# Reading the interface between a minibinder and a TlpA family reductase

The starting design is a 67-residue helical minibinder set against a TlpA family protein disulfide reductase from Microvirga.

Target sequence: MTFAMLLAIAPTLGCTPVSANELPERLQAHEAPRPVPAVAFKGQRDEDLTLASFRGRFVVLNIWATWCVPCRKEMPTLDRLQSRFDKKDVVVVALSLDRKGSEVVDKFFREIGVEHLVPYLDPSGRALRELGLVGLPGTLLIDRNGQEIGRLLGEADWSSQTMVEFIKAKAGAATQP

Starting binder sequence: SKLERIKRKARRFERNKGQDPEERRKEFQRILEEFMDLLQELKEEVGLDSRPFKAADKAFSEFLLLQ

Predicted structure:
């Protein structure tokens, strides 16, 4: 009786580890975590925030704007990524550079049916410069200690299996269906 | 045009590489804000598929490489 249970458990667990180690396409993974500048921005209720406000959570920091065509294209995939995690473990911080208030972002989210993302604002665009981003969209992966482990310039499918498994592994988090 | 004025500022910024780093950062920030204002204005007035928007977006992308 005990021999059959041991064989069934061990082989199946060993068949999946490669995808957790697979580096998502175009992601620039750092050899060691790097410090991130204090990036000041506004929350949905105009509150003052920095990346320190999210310490303890894995952060997917996405810099975008409603006038950025590839940013708009990827936004649904970021919403789906957020839906895979409890916000206490992994939070997508969609930081908009739109300069005319939150209403233009809120309208866009309604138009594309965003359900899980909360918009954040940096109308000065200083985050783009302070993070050294040379284009939009730009996305930083920031661990629970506030250290950057990688970045991706340009649009991506943030809901792909490879991306979700990478973030799950780095965050030490469970996914949701 | 607004785009050509901003592009002239970006070209001058590129030529002034020996400038004091703090003054260079402030000038980058000013030009950045001008580009973002223009892009949002063009999106609203003529749309993302318009030739004026695409020209401004291309110039903005080139400017970001000057950091």
């Amino acid at each position: 009786m005990t021999f059959a249970m041991l064989l069934a458990i061990a082989p199946t667990l060993g068949c999946t580890p490669v995808s957790a180690n697979e580096l998502p396409e175009r992601l620039q993974a750092h050899e060691a975590p790097r410090p991130v500048p204090a990036v000041a921005f506004k929350g949905q209720r105009d509150e003052d925030l920095t990346l320190a406000s999210f310490r303890g959570r894995f952060v997917v920091l996405n810099i975008w704007a409603t006038w950025c065509v590839p940013c708009r294209k990827e936004m649904p995939t970021l919403d789906r990524l957020q839906s895979r995690f409890d916000k206490k473990d992994v939070v997508v911080v969609a930081l908009s550079l739109d300069r005319k208030g939150s209403e233009v972002v809120d309208k866009f989210f309604r138009e594309i049916g965003v359900e899980h993302l909360v918009p954040y604002l940096d109308p000065s665009g200083r985050a783009l410069r302070e993070l050294g981003l040379v284009g939009l969209p730009g996305t930083l992966l920031i661990d629970r200690n506030g250290q950057e482990i990688g970045r991706l310039l340009g649009e991506a499918d943030w809901s792909s299996q490879t991306m979700v498994e990478f973030i799950k592994a780095k965050a030490g988090a469970a996914t949701q269906p | 045009s607004k785009l050509e004025r901003i592009k002239r500022k970006a070209r001058r910024f590129e030529r002034n590489k020996g400038q004091d780093p703090e003054e260079r950062r402030k000038e980058f920030q000013r030009i950045l804000e001008e580009f973002m204002d223009l892009l949002q204005e063009l999106k609203e007035e003529v749309g993302l598929d318009s030739r004026p928007f695409k020209a401004a977006d291309k110039a903005f992308s080139e400017f970001l490489l000057l950091q």

All structures and binding outcomes here are computed, not measured.

The binder sits on the target mainly through its second and third helices. Helix 2 runs from target Arg129 past Arg99 to Trp67, with binder Met36 lodged midway. Helix 3 also covers target Trp67, then reaches the target loop around Val134.

Each trial makes one change to the template, meaning the best design so far.

## Trial 1: Met36 to Thr

Binder Met36, in helix 2, rests against target Trp67, Leu97, Arg99 and Gly125. In the Thr variant, predicted recognition of the target is far poorer than in the template. Thr36 reaches only target Trp67, while binder Leu48 and Leu64 lose target Val69 and Leu128, respectively. Threonine is probably too short to fill the site.

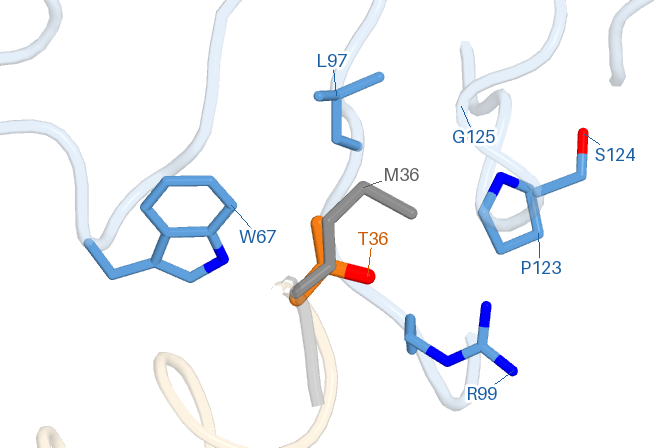
Binder Met36 (gray) to Thr (orange), with target residues including Trp67, Leu97 and Arg99 in blue. Here and below, any dashes link polar atoms that lie close in one sampled model; the text goes by what most predictions agree on, which may be fewer bonds.

## Trial 2: Arg25 to Pro

Binder Arg25, in helix 2, lies against target Arg129. Relative to the template, the Pro variant is expected to bind far better, and it becomes the new template. Pro25 has no lasting target contact, and binder Gln29 stops touching target Arg126. The gain likely comes from relieving repulsion between two positive side chains, though proline's rigidity could also contribute.

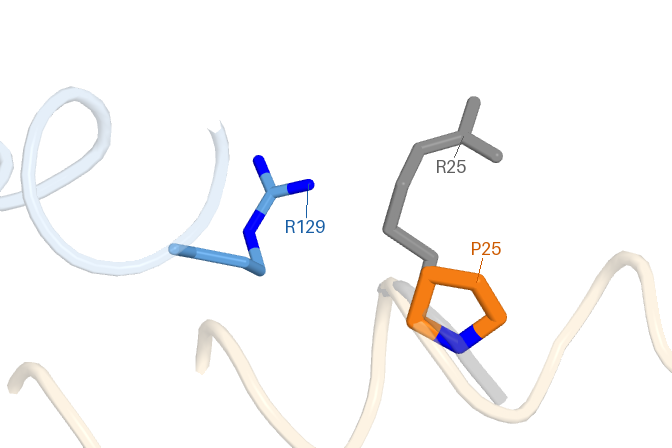
Binder Arg25 to Pro, beside target Arg129.

## Trial 3: Met36 to Gln

Glutamine replaces binder Met36 among target Trp67, Leu97, Arg99 and Gly125. This variant is modelled to associate far less readily than the template. Gln36 keeps target Trp67 and Arg99 and hydrogen-bonds to the backbone of target Leu97 and Pro123. Burying an amide means stripping away its water, a cost these bonds apparently do not repay.

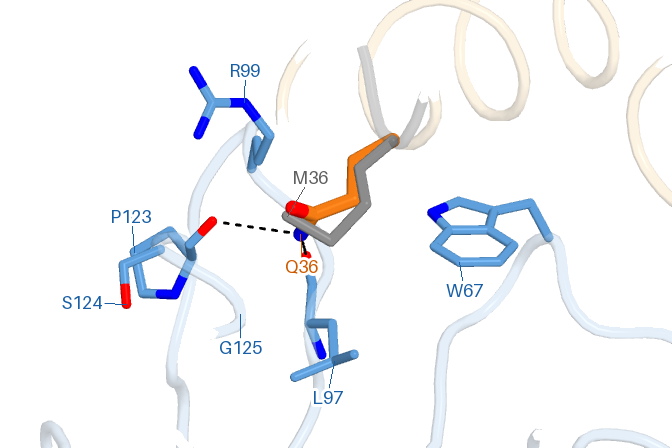
Binder Met36 to Gln, with target Trp67, Leu97, Arg99 and Pro123.

## Trial 4: Leu32 to Pro

Binder Leu32, in helix 2, covers target Gly125. Modelling Leu32 to Pro suggests much poorer binding. The variant cannot be placed reliably on the target, so its contacts are unknown. Proline lacks the backbone NH that a helix needs, and here it probably disrupts the main binding helix.

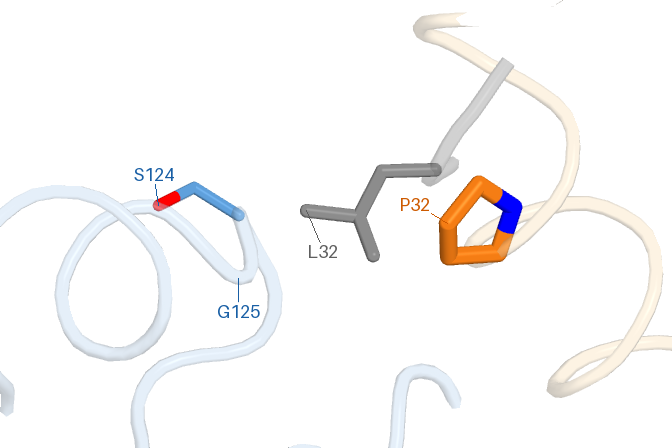
Binder Leu32 to Pro, near target Ser124 and Gly125.

## Trial 5: Met36 to Ile

Isoleucine takes the place of binder Met36 against target Trp67, Leu97, Arg99 and Gly125. The variant is predicted to bind far less strongly than the template. No dependable arrangement of the complex emerges, leaving no contacts to interpret. Being hydrophobic seems insufficient: isoleucine branches next to the backbone and may not fit where slender methionine does.

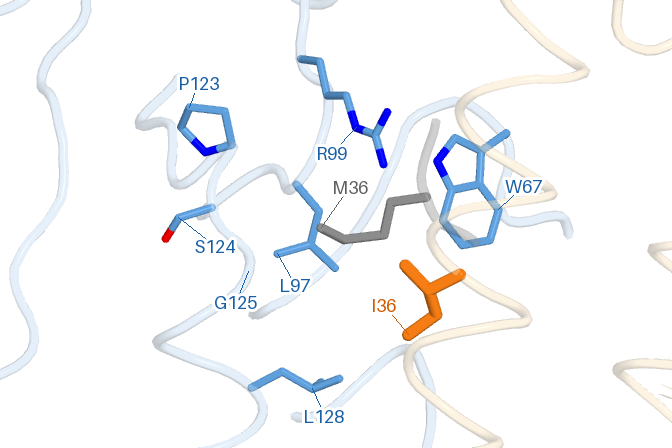
Binder Met36 to Ile, with target Trp67, Leu97, Arg99 and Gly125.

## Trial 6: Phe28 to Gln

Binder Phe28, in helix 2, leans on target Arg129. In the Gln variant, computed recognition is much poorer than in the template. Gln28 still touches that arginine. Binder Glu44 gains a salt bridge to target Lys100, while binder Gln67 loses its hydrogen bond to target Leu133. These contacts do not readily explain so large a drop, but an aromatic ring can attract arginine's charge through a cation–π interaction, which glutamine cannot supply.

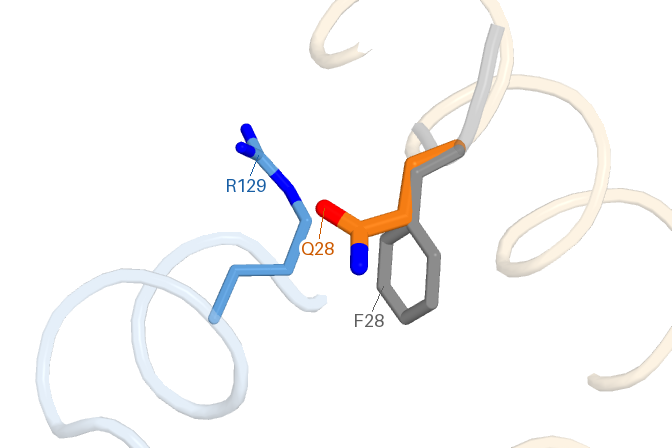
Binder Phe28 to Gln, beside target Arg129.

## Trial 7: Gln29 to Asp

Binder Gln29, in helix 2, hydrogen-bonds to target Arg129 and the backbone of target Ser124. Relative to the template, the Asp variant is predicted to bind better, so Asp29 joins Pro25 in the template. Asp29 touches target Arg126 and forms a salt bridge with Arg129. Binder Pro25 now meets target Arg129 too, and binder Glu33 gains a salt bridge to target Arg99. A negative charge plausibly suits this arginine-rich patch better than a neutral amide.

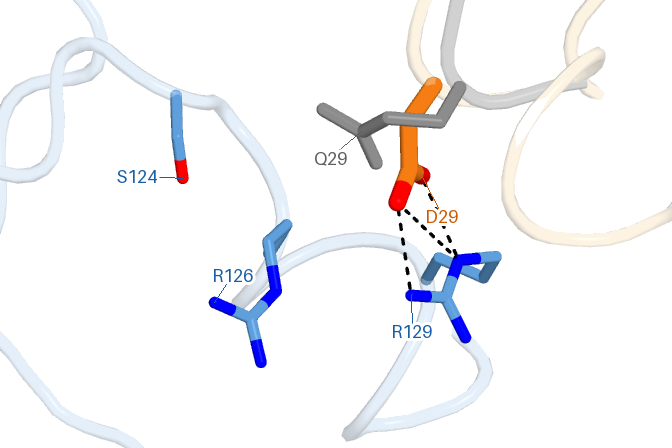
Binder Gln29 to Asp, with target Ser124, Arg126 and Arg129.

## Trial 8: Glu45 to Thr

Binder Glu45, in helix 2, has no persistent partner on the target. Modelling the change to Thr suggests essentially unchanged binding, and the template keeps Glu45. Thr45 also stays clear of the target, which likely explains the tolerance.

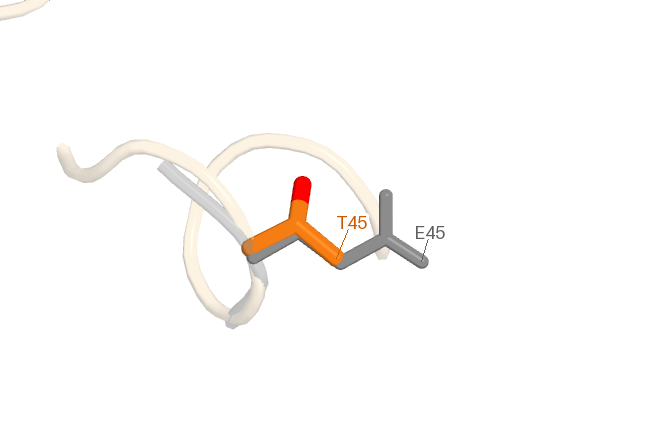
Binder Glu45 to Thr, with no target residue near enough to draw.

## Trial 9: Lys17 to Pro

Binder Lys17 lies in a loop and does not consistently touch the target. The Pro variant is expected to bind about as strongly as the template and is not carried forward. Pro17 finds no partner either, and a loop outside the interface presumably accommodates proline more easily than the middle of a helix.

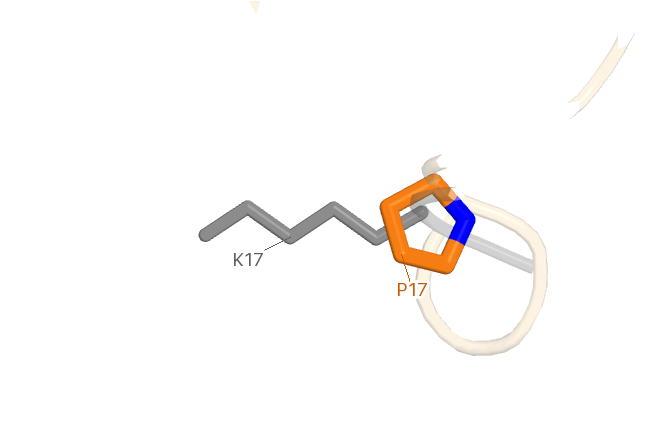
Binder Lys17 to Pro, with no target residue in drawing range.

## Trial 10: Met36 to Tyr

Tyrosine puts a ring where binder Met36 meets target Trp67, Leu97, Arg99 and Gly125. In this variant, predicted recognition is poorer than in the template. Tyr36 keeps those partners and hydrogen-bonds to the backbone of target Gly125. Binder Leu32 loses that glycine, while binder Phe60 gains target Leu136. Tyrosine seems long enough to span the site, but its rigid bulk may crowd its neighbours.

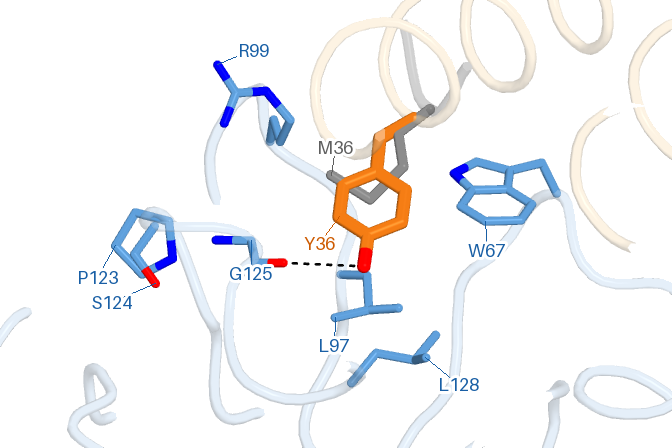
Binder Met36 to Tyr, with target Trp67, Leu97, Arg99 and Gly125.

## Trial 11: Phe53 to His

Binder Phe53, in helix 3, sits against target Trp67. Relative to the template, the His variant is modelled to bind about the same, so Phe53 stays. His53 hydrogen-bonds to that tryptophan's backbone, binder Phe60 gains target Leu136, and binder Lys43 loses target Thr66. Either these exchanges balance, or the original ring contributes little.

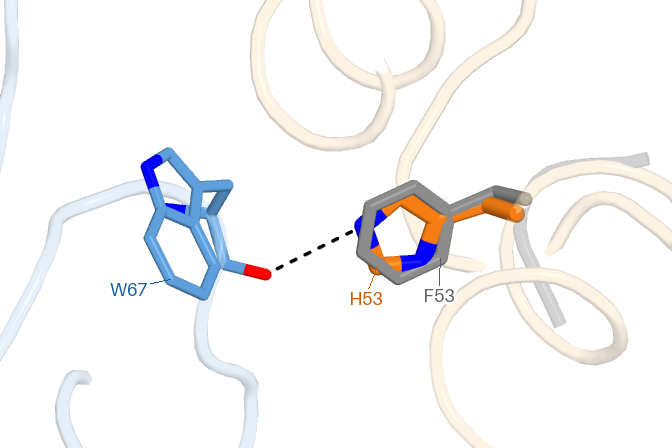
Binder Phe53 to His, beside target Trp67.

## Trial 12: Asp37 to Lys

Binder Asp37, in helix 2, forms a salt bridge with target Arg99. Modelling the change to Lys suggests far poorer binding. Lys37 only grazes the arginine, and binder Gln40 gains a hydrogen bond to target Asp98. The likely problem is a positive charge placed beside a positive patch of the target.

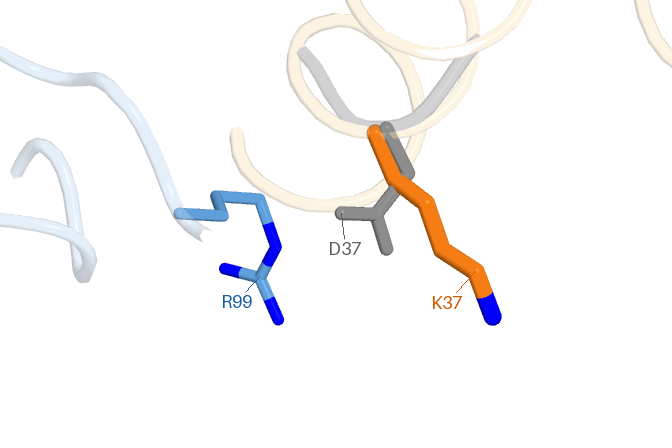
Binder Asp37 to Lys, beside target Arg99.

## Trial 13: Leu65 to Ile

Binder Leu65, late in helix 3, touches target Val134. The Ile variant is predicted to bind about as strongly as the template, which retains Leu65. Ile65 hardly reaches the valine, suggesting that this peripheral contact matters little.

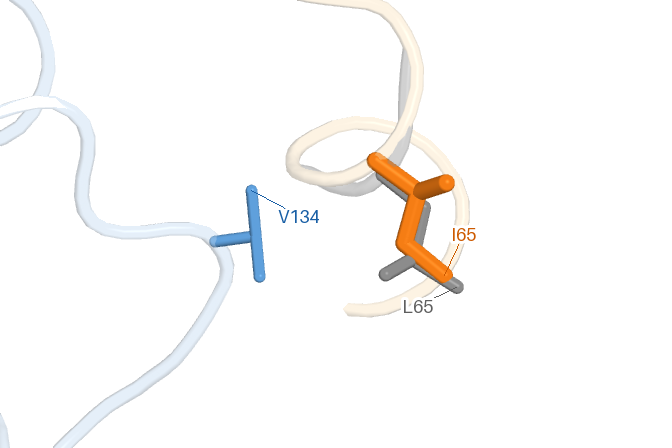
Binder Leu65 to Ile, beside target Val134.

## Trial 14: Gln67 to Ser

Gln67, the binder's C-terminal residue, hydrogen-bonds to the backbone of target Leu133. In the Ser variant, computed recognition roughly equals that of the template, so Gln67 remains. Ser67 merely brushes target Leu133 and Val134, and binder Asp29 loses close packing with target Arg129 but keeps the salt bridge. A hydrogen bond at a chain end is probably worth little, since termini tend to be mobile and exposed to water.

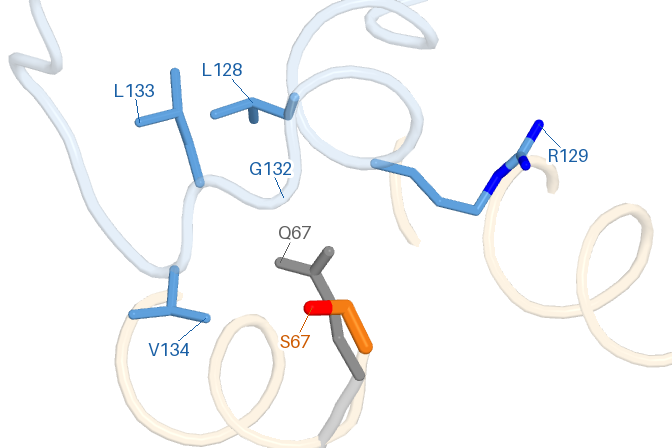
Binder Gln67 to Ser, near target Gly132, Leu133 and Val134.

## Trial 15: Glu33 to Asn

Binder Glu33, in helix 2, makes a salt bridge with target Arg99. Relative to the template, the Asn variant is expected to bind much the same, and it is not adopted. Asn33 still lies against the arginine and hydrogen-bonds to it, while binder Met36 loses target Gly125. A neutral polar partner may suffice because binder Asp37 still offers a negative charge nearby.

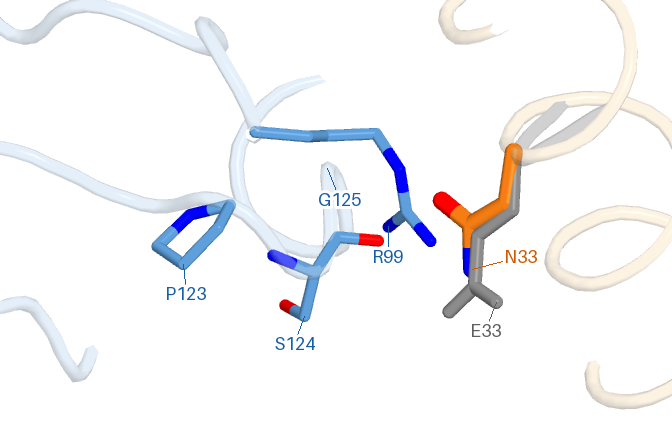
Binder Glu33 to Asn, with target Arg99, Pro123, Ser124 and Gly125.

## Trial 16: Asp29 to Tyr

Binder Asp29 touches target Arg126 and pairs with the charge of target Arg129. The Tyr variant is modelled to associate far less readily than the template. The binder shifts, and Tyr29 lies against target Arg129 and Leu133, hydrogen-bonding to the latter's backbone. Binder Pro25 and Phe28 both leave target Arg129, with Phe28 moving to target Val134. Binder Leu32 trades target Gly125 for Leu128, and binder Gln40 gains target Arg99. The large neutral ring probably costs both the charge pairing and the original fit.

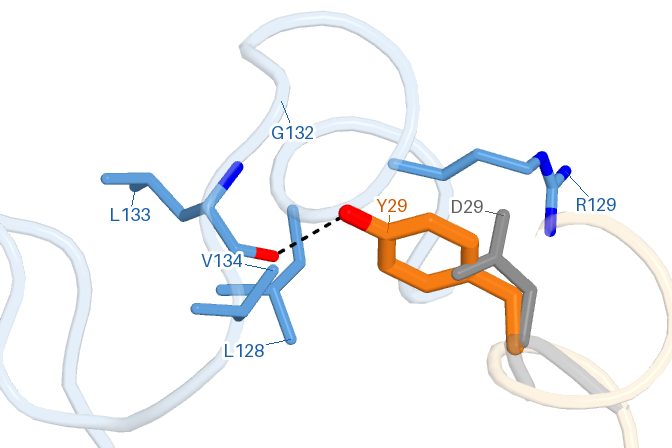
Binder Asp29 to Tyr, with the old binder overlaid on the new pose near target Leu128, Arg129, Leu133 and Val134.

## Trial 17: Phe53 to Gln

Glutamine replaces the ring of binder Phe53, which rests on target Trp67. Modelling this change suggests roughly unchanged binding, and the template stands. Gln53 makes only glancing contact with the tryptophan. Together with the histidine result, this implies that the phenyl ring is dispensable.

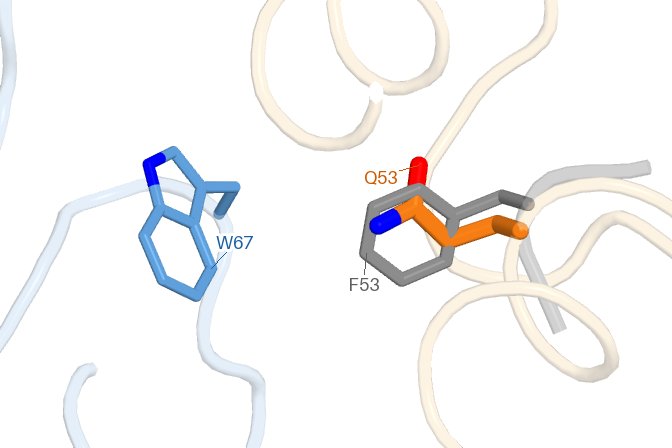
Binder Phe53 to Gln, beside target Trp67.

## Trial 18: Asp37 to Glu

Glutamate lengthens binder Asp37, a salt-bridge partner of target Arg99, by one carbon. The variant is predicted to bind about as strongly as the template, which keeps Asp37. Glu37 scarcely meets the arginine. Since lysine also loses the bridge but fares far worse, the sign of the charge seems to matter more than close pairing.

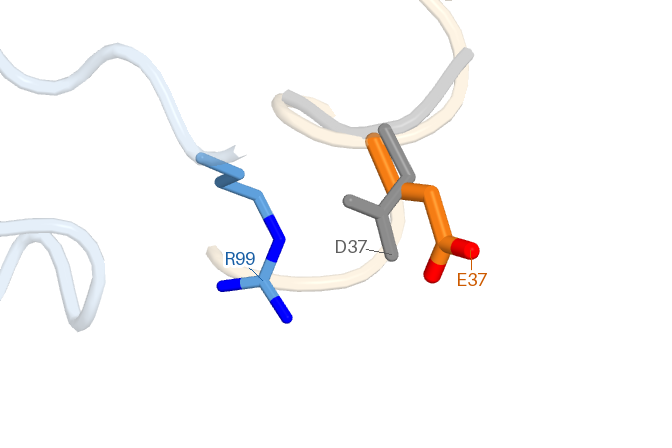
Binder Asp37 to Glu, beside target Arg99.

## The best design

The best design carries Arg25 to Pro and Gln29 to Asp. It is predicted to bind far better than the starting design, and its interface is modelled with confidence.

Final binder sequence: SKLERIKRKARRFERNKGQDPEERPKEFDRILEEFMDLLQELKEEVGLDSRPFKAADKAFSEFLLLQ

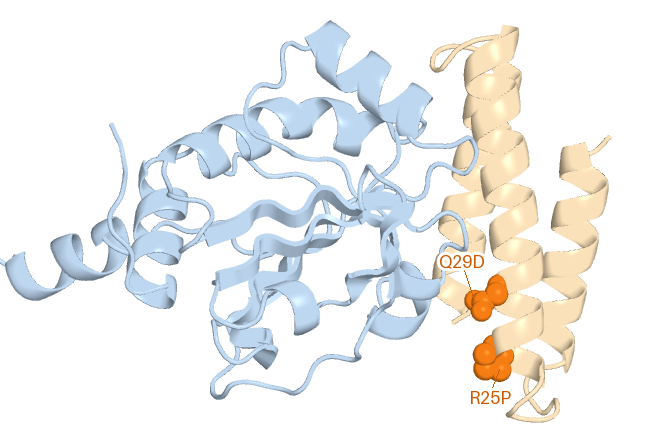
The whole final complex, with the target pale blue, the binder pale orange and the side chains that differ from the start as orange spheres.

## What this target wants from a binder

The predictions favor a helix 2 that meets the target's arginines with negative charge. Binder position 29 does best with Asp, facing target Arg126 and Arg129. Near target Arg99, binder position 37 takes Asp or Glu, and position 33 accepts Glu or neutral Asn. At binder position 25, Pro is strongly preferred to Arg.

They also favor a long, flexible, nonpolar side chain at binder position 36, where Met outperforms Thr, Gln, Ile and Tyr in the site beside target Trp67 and Leu97. Binder Phe28 is worth keeping against target Arg129, as is helix-friendly Leu32 over target Gly125. Binder Leu39, Gln40, Lys43, Leu48 and Phe60 surround target Trp67, but their importance is untested. Binder positions 17, 45, 53, 65 and 67 tolerate the changes tried.

In the binder, the predictions argue against positive charge at 25 or 37, a bulky ring at 29, proline at 32, and giving up the aromatic ring at 28 or the methionine at 36.